Biochemist: What are we starting from, and how does it sit?

Structural biologist: An antibody Fv against an amidase from an unclassified Pseudonocardia, possibly just one domain of it. Structures and outcomes alike are computed, with no experimental confirmation.

Biochemist: Here is the target: MSVITKLRSEVDVVLTRLAAARAAGLPYETYLHRAHLQDLMDTAARHGVDPDTWVDRSTLPLPTLTDP

And the starting Fv, numbered sequentially along each chain: VH: EVQLVESGGGLVQPGGSLRLSCAASGFTLSKRVIHWVRQAPGKGLEWVAGIILDGGLIYYADSVKGRFTISADTSKNTAYLQMNSLRAEDTAVYYCARANVSLEGAMEYWGQGTLVTVSS VL: DIQMTQSPSSLSASVGDRVTITCRASQFVGPYSLAWYQQKPGKAPKLLIYGASNLQSGVPSRFSGSGSGTDFTLTISSLQPEDFATYYCQQHGNLPLTFGQGTKVEIK

Structure prediction before any mutation:
Amino acid sequence: MSVITKLRSEVDVVLTRLAAARAAGLPYETYLHRAHLQDLMDTAARHGVDPDTWVDRSTLPLPTLTDP
Amino acid sequence: EVQLVESGGGLVQPGGSLRLSCAASGFTLSKRVIHWVRQAPGKGLEWVAGIILDGGLIYYADSVKGRFTISADTSKNTAYLQMNSLRAEDTAVYYCARANVSLEGAMEYWGQGTLVTVSS
Amino acid sequence: DIQMTQSPSSLSASVGDRVTITCRASQFVGPYSLAWYQQKPGKAPKLLIYGASNLQSGVPSRFSGSGSGTDFTLTISSLQPEDFATYYCQQHGNLPLTFGQGTKVEIK
């Protein structure tokens, strides 16, 4: 399995987990999965993949939790 | 090699203050999650505070809110725990730990701990 | 706050025994928000299992984790001399982060 194929698979798993955490109303878990996704997207970019072809960023929560 | 080293523990009277340091090497603190976890002698693990360095979000256990302040200096690759108004029940070994988002948020790396003793 | 209760608080076992430790949460913990740690006297905790069931790199395959929701289990399939330690579960699905009270595994 190529690095790119493995990386795409990991992105898909984390997207599923992010959606589940959001639906369950778990803000810390949502942050953790969003941060994990960002690391995977950054890794994809280092391998020459435009991560926006894999992930629609406009559908994601912010990558950080903001002070209340 | 990823490493966390705590320092700053010692003996202090009730009502006193200490600042603990958690020096990181082998990785940069930016965009990382650092927690402080303590363990009273002969007791279990208790989470104390956490800092999410991406965005600067900070959380505390209720037992330390208003008395402890977690911070970080990314230029020194070091996290801190400022402990004020110390009480006997704060006596513990204090660990810093890094949560790894690729491991579902589990605390992958721990320092060796630094002992804080609050005693008259 | 989510309280984590481990059972048993201590156990005695022989080398080669199958050991099972349970961890119960006072409310729902997502299946990915549970970790298990091993701690030996005078040492920092060591991560064994993350995401309830994933074995950390370098951890022997005799360790396994299972469960979801409120009930979680750590299993050591064949206890070895180096496994005599205290084991903690920990949830990180909601703040404050909380640990179980620990399970001490002792030589029989």
């Amino acid at each position: 399995m190529s690095v790119i194929t493995k990386l795409r698979s990991e992105v898909d798993v984390v997207l599923t987990r992010l959606a589940a955490a959001r639906a369950a109303g778990l803000p810390y878990e949502t942050y953790l999965h969003r941060a994990h996704l960002q690391d995977l997207m950054d890794t994809a970019a280092r391998h020459g993949v435009d991560p926006d072809t894999w992930v629609d960023r406009s559908t994601l929560p912010l990558p950080t939790l903001t002070d209340p | 090699e990823v490493q966390l080293v705590e320092s700053g523990g010692g003996l202090v009277q009730p009502g006193g203050s200490l600042r603990l340091s958690c020096a990181a090497s082998g990785f940069t603190l930016s965009k990382r999650v650092i927690h402080w976890v303590r363990q009273a002698p002969g007791k279990g693990l208790e989470w104390v505070a956490g800092i999410i360095l991406d965005g600067g979000l900070i959380y505390y256990a209720d037992s330390v809110k208003g008395r402890f302040t977690i911070s970080a200096d990314t230029s020194k690759n070091t996290a801190y725990l400022q402990m004020n108004s110390l009480r006997a029940e704060d006596t513990a070994v204090y660990y810093c730990a890094r949560a790894n988002v690729s491991l579902e948020g589990a605390m992958e790396y721990w320092g060796q701990g630094t002992l804080v003793t609050v005693s008259s | 706050d989510i309280q984590m209760t481990q059972s048993p608080s201590s156990l005695s076992a022989s080398v080669g025994d199958r050991v099972t430790i349970t961890c119960r949460a006072s409310q729902f913990v997502g299946p990915y928000s549970l970790a298990w740690y091993q701690q030996k006297p005078g040492k920092a905790p060591k991560l064994l299992i993350y995401g309830a069931s994933n074995l950390q790199s370098g951890v022997p395959s005799r360790f396994s984790g299972s469960g979801s929701g409120t009930d979680f289990t750590l299993t050591i399939s064949s206890l070895q001399p180096e496994d005599f330690a205290t084991y903690y579960c920990q949830q990180h699905g909601n703040l404050p982060l909380t640990f179980g009270q620990g399970t001490k595994v002792e030589i029989k």

Structural biologist: It sits on a largely helical surface. Heavy-chain Val33, His35 and Ile52 and light-chain Leu95 and Leu97 gather around the target's Tyr28 and Tyr31. Heavy-chain CDR3 reaches target Arg17 and His36, while light-chain Ser33 and His92 hydrogen-bond to target Glu29.

Biochemist: What does light-chain Gly93Asn do? That CDR3 glycine only grazes target Leu26 and Glu29.

Structural biologist: Computed binding is essentially unchanged. Asparagine brushes the same residues, apparently adding nothing useful.

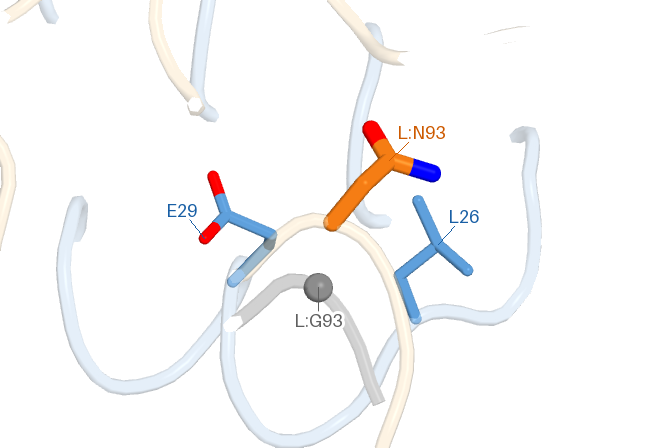
Light-chain Gly93Asn near target Leu26 and Glu29, with the old side chain gray, the new one orange and target residues blue. These views use one predicted model apiece and draw its polar contacts as dashes; only those that persist from model to model count as bonds in the text.

Biochemist: And heavy-chain Glu104Asp, shortening the CDR3 residue that forms a salt bridge with target Arg17?

Structural biologist: It is predicted to be tolerated, without gain, so the parent stays. Aspartate keeps the bridge, suggesting that charge matters more than reach. Elsewhere, heavy-chain Tyr59 meets target Pro68.

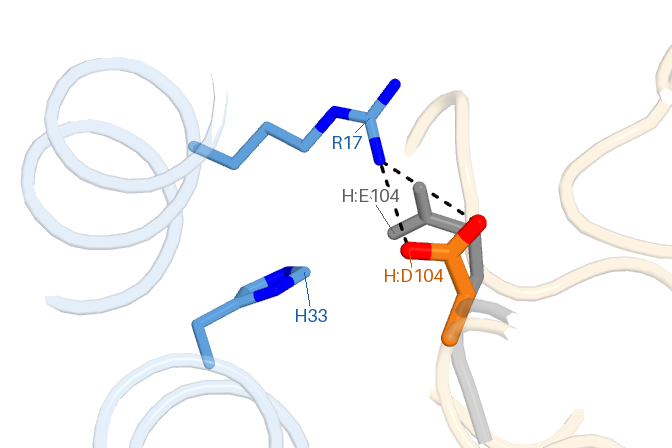
Heavy-chain Glu104Asp with target Arg17 and His33.

Biochemist: Light-chain Tyr32, in CDR1, rests against that same arginine. What about Tyr32Arg?

Structural biologist: The calculation disfavors it, and no reliable pose emerges. Repulsion between the two positive charges is a plausible cause.

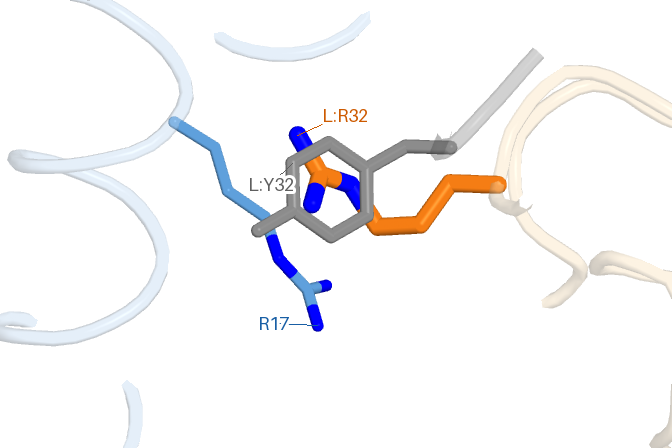
Light-chain Tyr32Arg with target Arg17.

Biochemist: Heavy-chain Val101Ser changes a CDR3 residue lying against target Leu32, Ala35 and His36.

Structural biologist: Computed binding goes down. The placement becomes uncertain, but small, polar serine probably covers this partly hydrophobic patch less well.

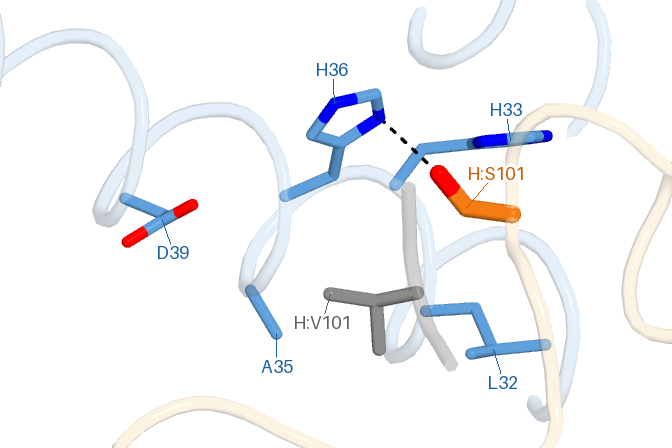
Heavy-chain Val101Ser with target Leu32, Ala35 and His36.

Biochemist: How about heavy-chain Val33Ile, in CDR1, where valine contacts target Tyr31?

Structural biologist: The candidate comes out level with the parent, which we keep. Isoleucine meets the same ring, so the extra carbon seems to fit without helping.

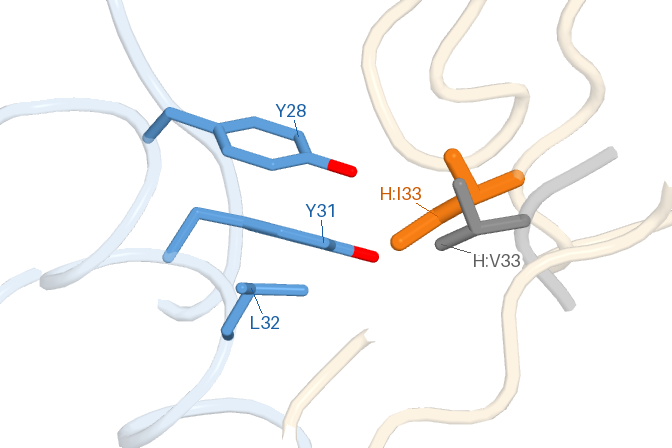
Heavy-chain Val33Ile with target Tyr28, Tyr31 and Leu32.

Biochemist: Take heavy-chain Leu57Tyr + Val101Thr. The CDR2 leucine touches target Leu65, and the valine covers the patch around Ala35.

Structural biologist: The pair comes out behind in the prediction, with no dependable pose. Threonine, like serine, puts a hydroxyl on that patch, but the bulkier tyrosine could equally be responsible.

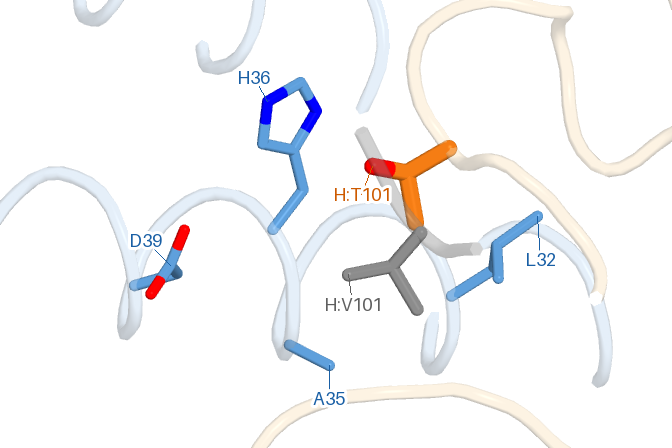
Heavy-chain Val101Thr with target Leu32, Ala35 and His36.

Biochemist: What of heavy-chain Arg32Ala + light-chain Leu95Pro? The CDR1 arginine has no stable contact, and the CDR3 leucine leans on target Tyr28.

Structural biologist: This candidate is favored by the calculation and becomes the parent. Proline still meets Tyr28, while alanine makes no steady contact. Heavy-chain Asp54 gains a hydrogen bond to the backbone of target Leu65, and light-chain Leu97 leaves Tyr28. Proline may stiffen its loop, but neither substitution can be credited alone.

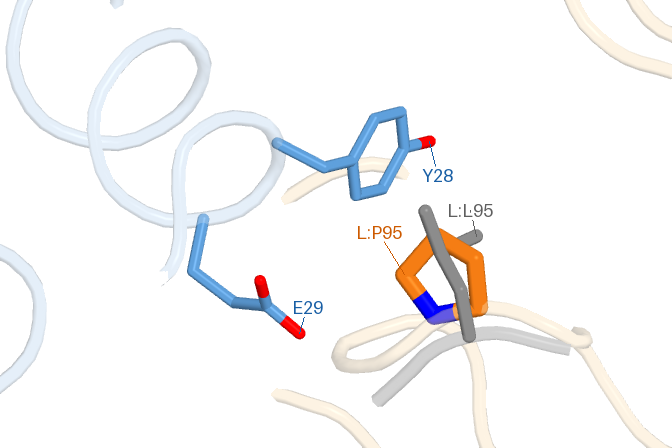
Light-chain Leu95Pro with target Tyr28 and Glu29, the old binder overlaid on the new pose.

Biochemist: Now heavy-chain Met107Ile + light-chain Pro96Tyr, both CDR3 positions without lasting target contact.

Structural biologist: Together they are predicted to be damaging. Isoleucine stays out of contact and tyrosine reaches target Tyr28, but the pose shifts, and heavy-chain Asp54 loses its hold on target Thr64 and Leu65. Those losses may outweigh the new contact.

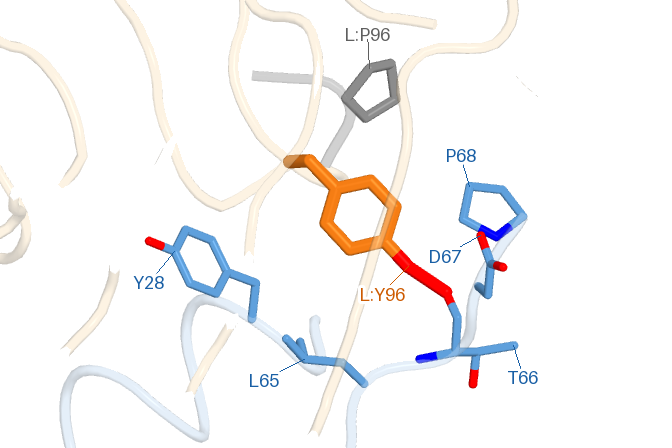
Light-chain Pro96Tyr with target Tyr28 and Leu65 through Pro68, the old binder overlaid on the new pose.

Biochemist: Heavy-chain Gly55, in CDR2, has no consistent partner either. How does Gly55Ala fare?

Structural biologist: Computed binding goes up, and we carry it forward. The new methyl group rests on target Tyr31, probably adding hydrophobic contact with little bulk.

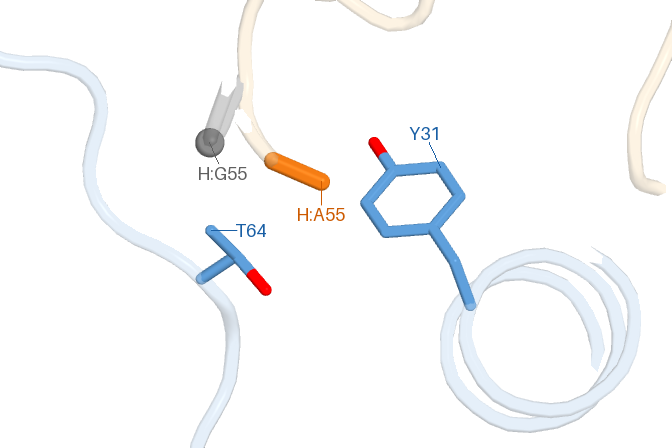
Heavy-chain Gly55Ala with target Tyr31 and Thr64.

Biochemist: And heavy-chain Glu104His? In this parent, the glutamate pairs with target Arg17 and also hydrogen-bonds to His36.

Structural biologist: It falls far behind in the prediction. Histidine merely skims target Arg17, Leu32 and His36, making neither bond. Since aspartate is tolerated, the missing negative charge is the likely reason.

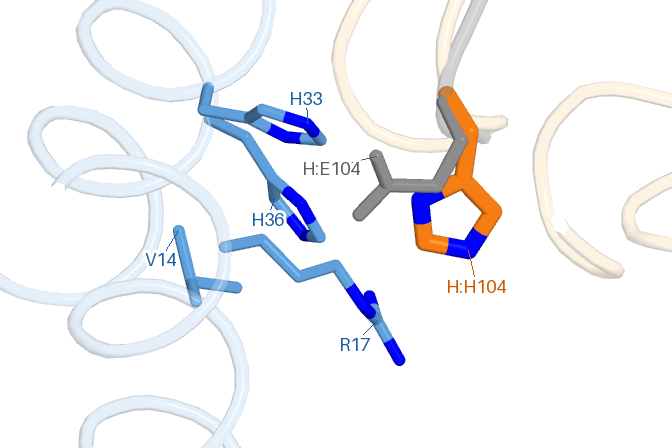
Heavy-chain Glu104His with target Arg17, His33 and His36.

Biochemist: What happens with light-chain Tyr32Ser, removing the ring beside target Arg17?

Structural biologist: The calculation shows no real difference, so tyrosine stays. Serine still contacts Arg17. The ring seems dispensable, which supports charge as the trouble with arginine here.

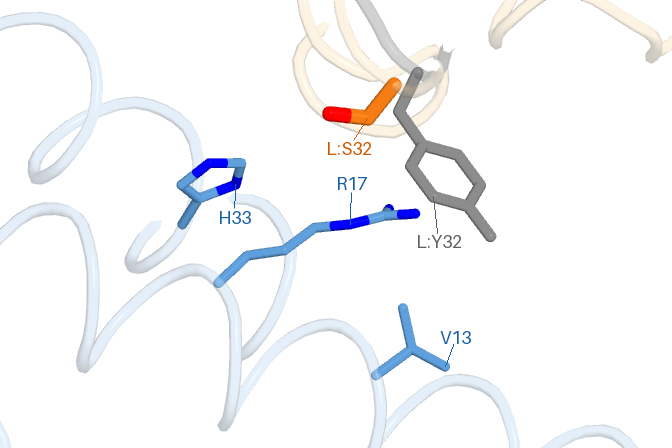
Light-chain Tyr32Ser with target Val13, Arg17 and His33.

Biochemist: Heavy-chain Ser30Asn alters a CDR1 residue in glancing contact with target Thr66.

Structural biologist: It is predicted to be neutral and is not kept. Asparagine finds no regular partner, so this position probably contributes little.

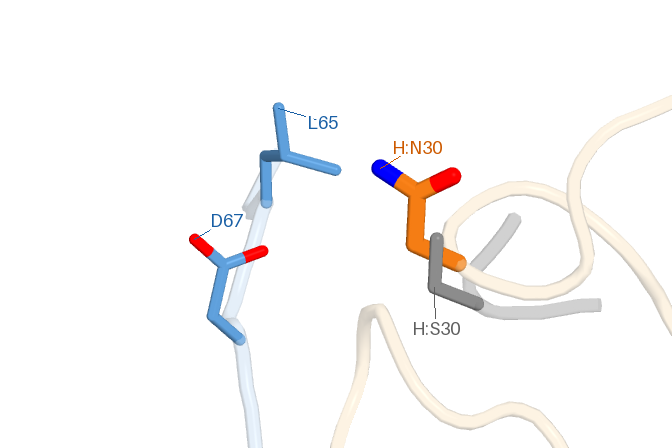
Heavy-chain Ser30Asn with target Leu65 and Asp67.

Biochemist: Consider heavy-chain Leu53Val + Leu57Pro in CDR2. Leu53 has no steady contact, while Leu57 now lies against target Pro27.

Structural biologist: The calculation strongly disfavors this candidate and gives no trustworthy pose. Proline might distort the loop, though valine's part cannot be separated out.

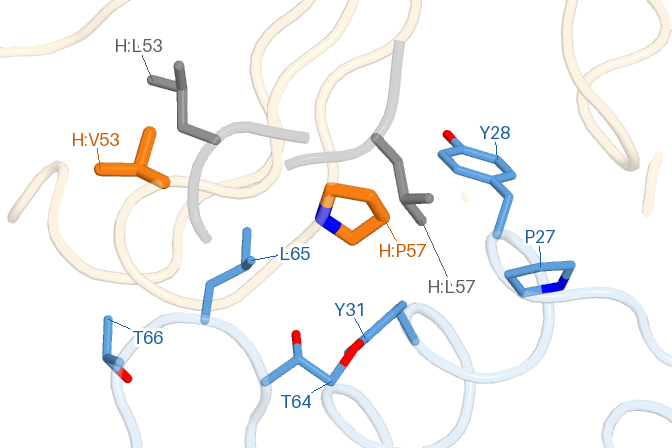
Heavy-chain Leu53Val + Leu57Pro with target Pro27, Tyr28, Tyr31 and Leu65.

Biochemist: What about light-chain Ser33Asn? In the current parent, that CDR1 serine no longer contacts the target consistently.

Structural biologist: It comes out ahead in the prediction and becomes the parent. Asparagine just reaches target Glu29, while heavy-chain Asp54 loses contact with target Thr64. The longer amide may suit the carboxylate, but so faint a contact hardly explains the gain.

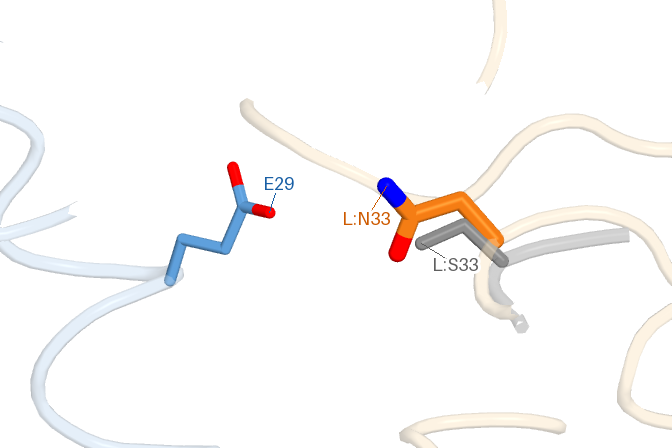
Light-chain Ser33Asn with target Glu29.

Biochemist: And heavy-chain Asp54Glu + light-chain Gly30Asn? The CDR2 aspartate now only brushes target Leu65, and the CDR1 glycine has no stable partner.

Structural biologist: The pair is predicted to be advantageous and is kept. Glutamate hydrogen-bonds to target Tyr31 and lies against Leu65, asparagine makes no steady contact, and heavy-chain Glu104 regains its hydrogen bond to target His36. Glutamate's extra reach may help, though neither substitution is assessed alone.

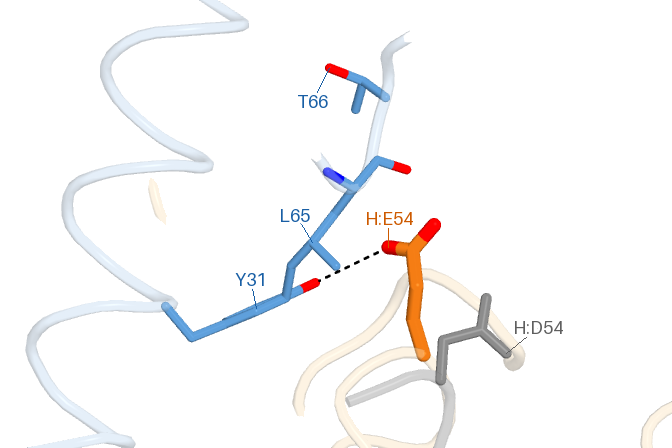
Heavy-chain Asp54Glu with target Tyr31, Leu65 and Thr66.

Biochemist: Which design is best overall?

Structural biologist: That one, with a confidently modelled interface and computed binding far above the start. It carries heavy-chain Arg32Ala + Asp54Glu + Gly55Ala and light-chain Gly30Asn + Ser33Asn + Leu95Pro.

Its sequence is: VH: EVQLVESGGGLVQPGGSLRLSCAASGFTLSKAVIHWVRQAPGKGLEWVAGIILEAGLIYYADSVKGRFTISADTSKNTAYLQMNSLRAEDTAVYYCARANVSLEGAMEYWGQGTLVTVSS VL: DIQMTQSPSSLSASVGDRVTITCRASQFVNPYNLAWYQQKPGKAPKLLIYGASNLQSGVPSRFSGSGSGTDFTLTISSLQPEDFATYYCQQHGNPPLTFGQGTKVEIK

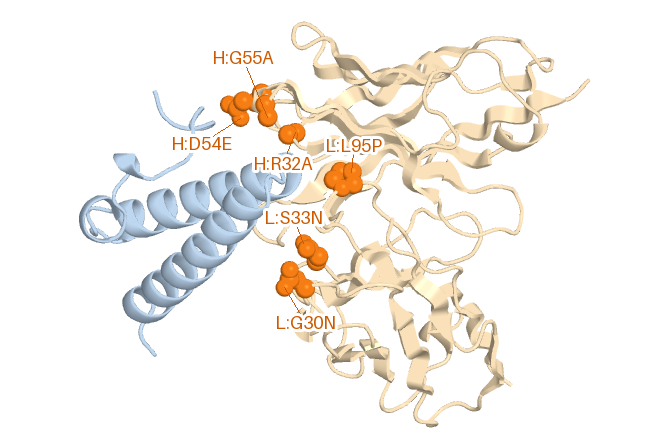
The final complex, with the target pale blue, the binder pale orange and side chains differing from the start as orange spheres.

Biochemist: So what does this target want from a binder?

Structural biologist: The predictions favor close, mostly nonpolar packing around its Tyr28 and Tyr31, supplied by heavy-chain Val33, Ile52, Ala55 and Tyr59 and light-chain Pro95. Heavy-chain His35 and Glu54 add hydrogen bonds to those tyrosines. They also favor an acidic residue at heavy-chain 104 for target Arg17, hydrophobic valine at heavy-chain 101 against target Ala35, and asparagine at light-chain 33, which hydrogen-bonds to target Glu29 in the final model.

By the same predictions, avoid losing the charge at heavy-chain 104, placing arginine at light-chain 32, or putting serine at heavy-chain 101. Replacing heavy-chain Leu57 or light-chain Pro96 also looks risky, though that evidence comes only from paired substitutions.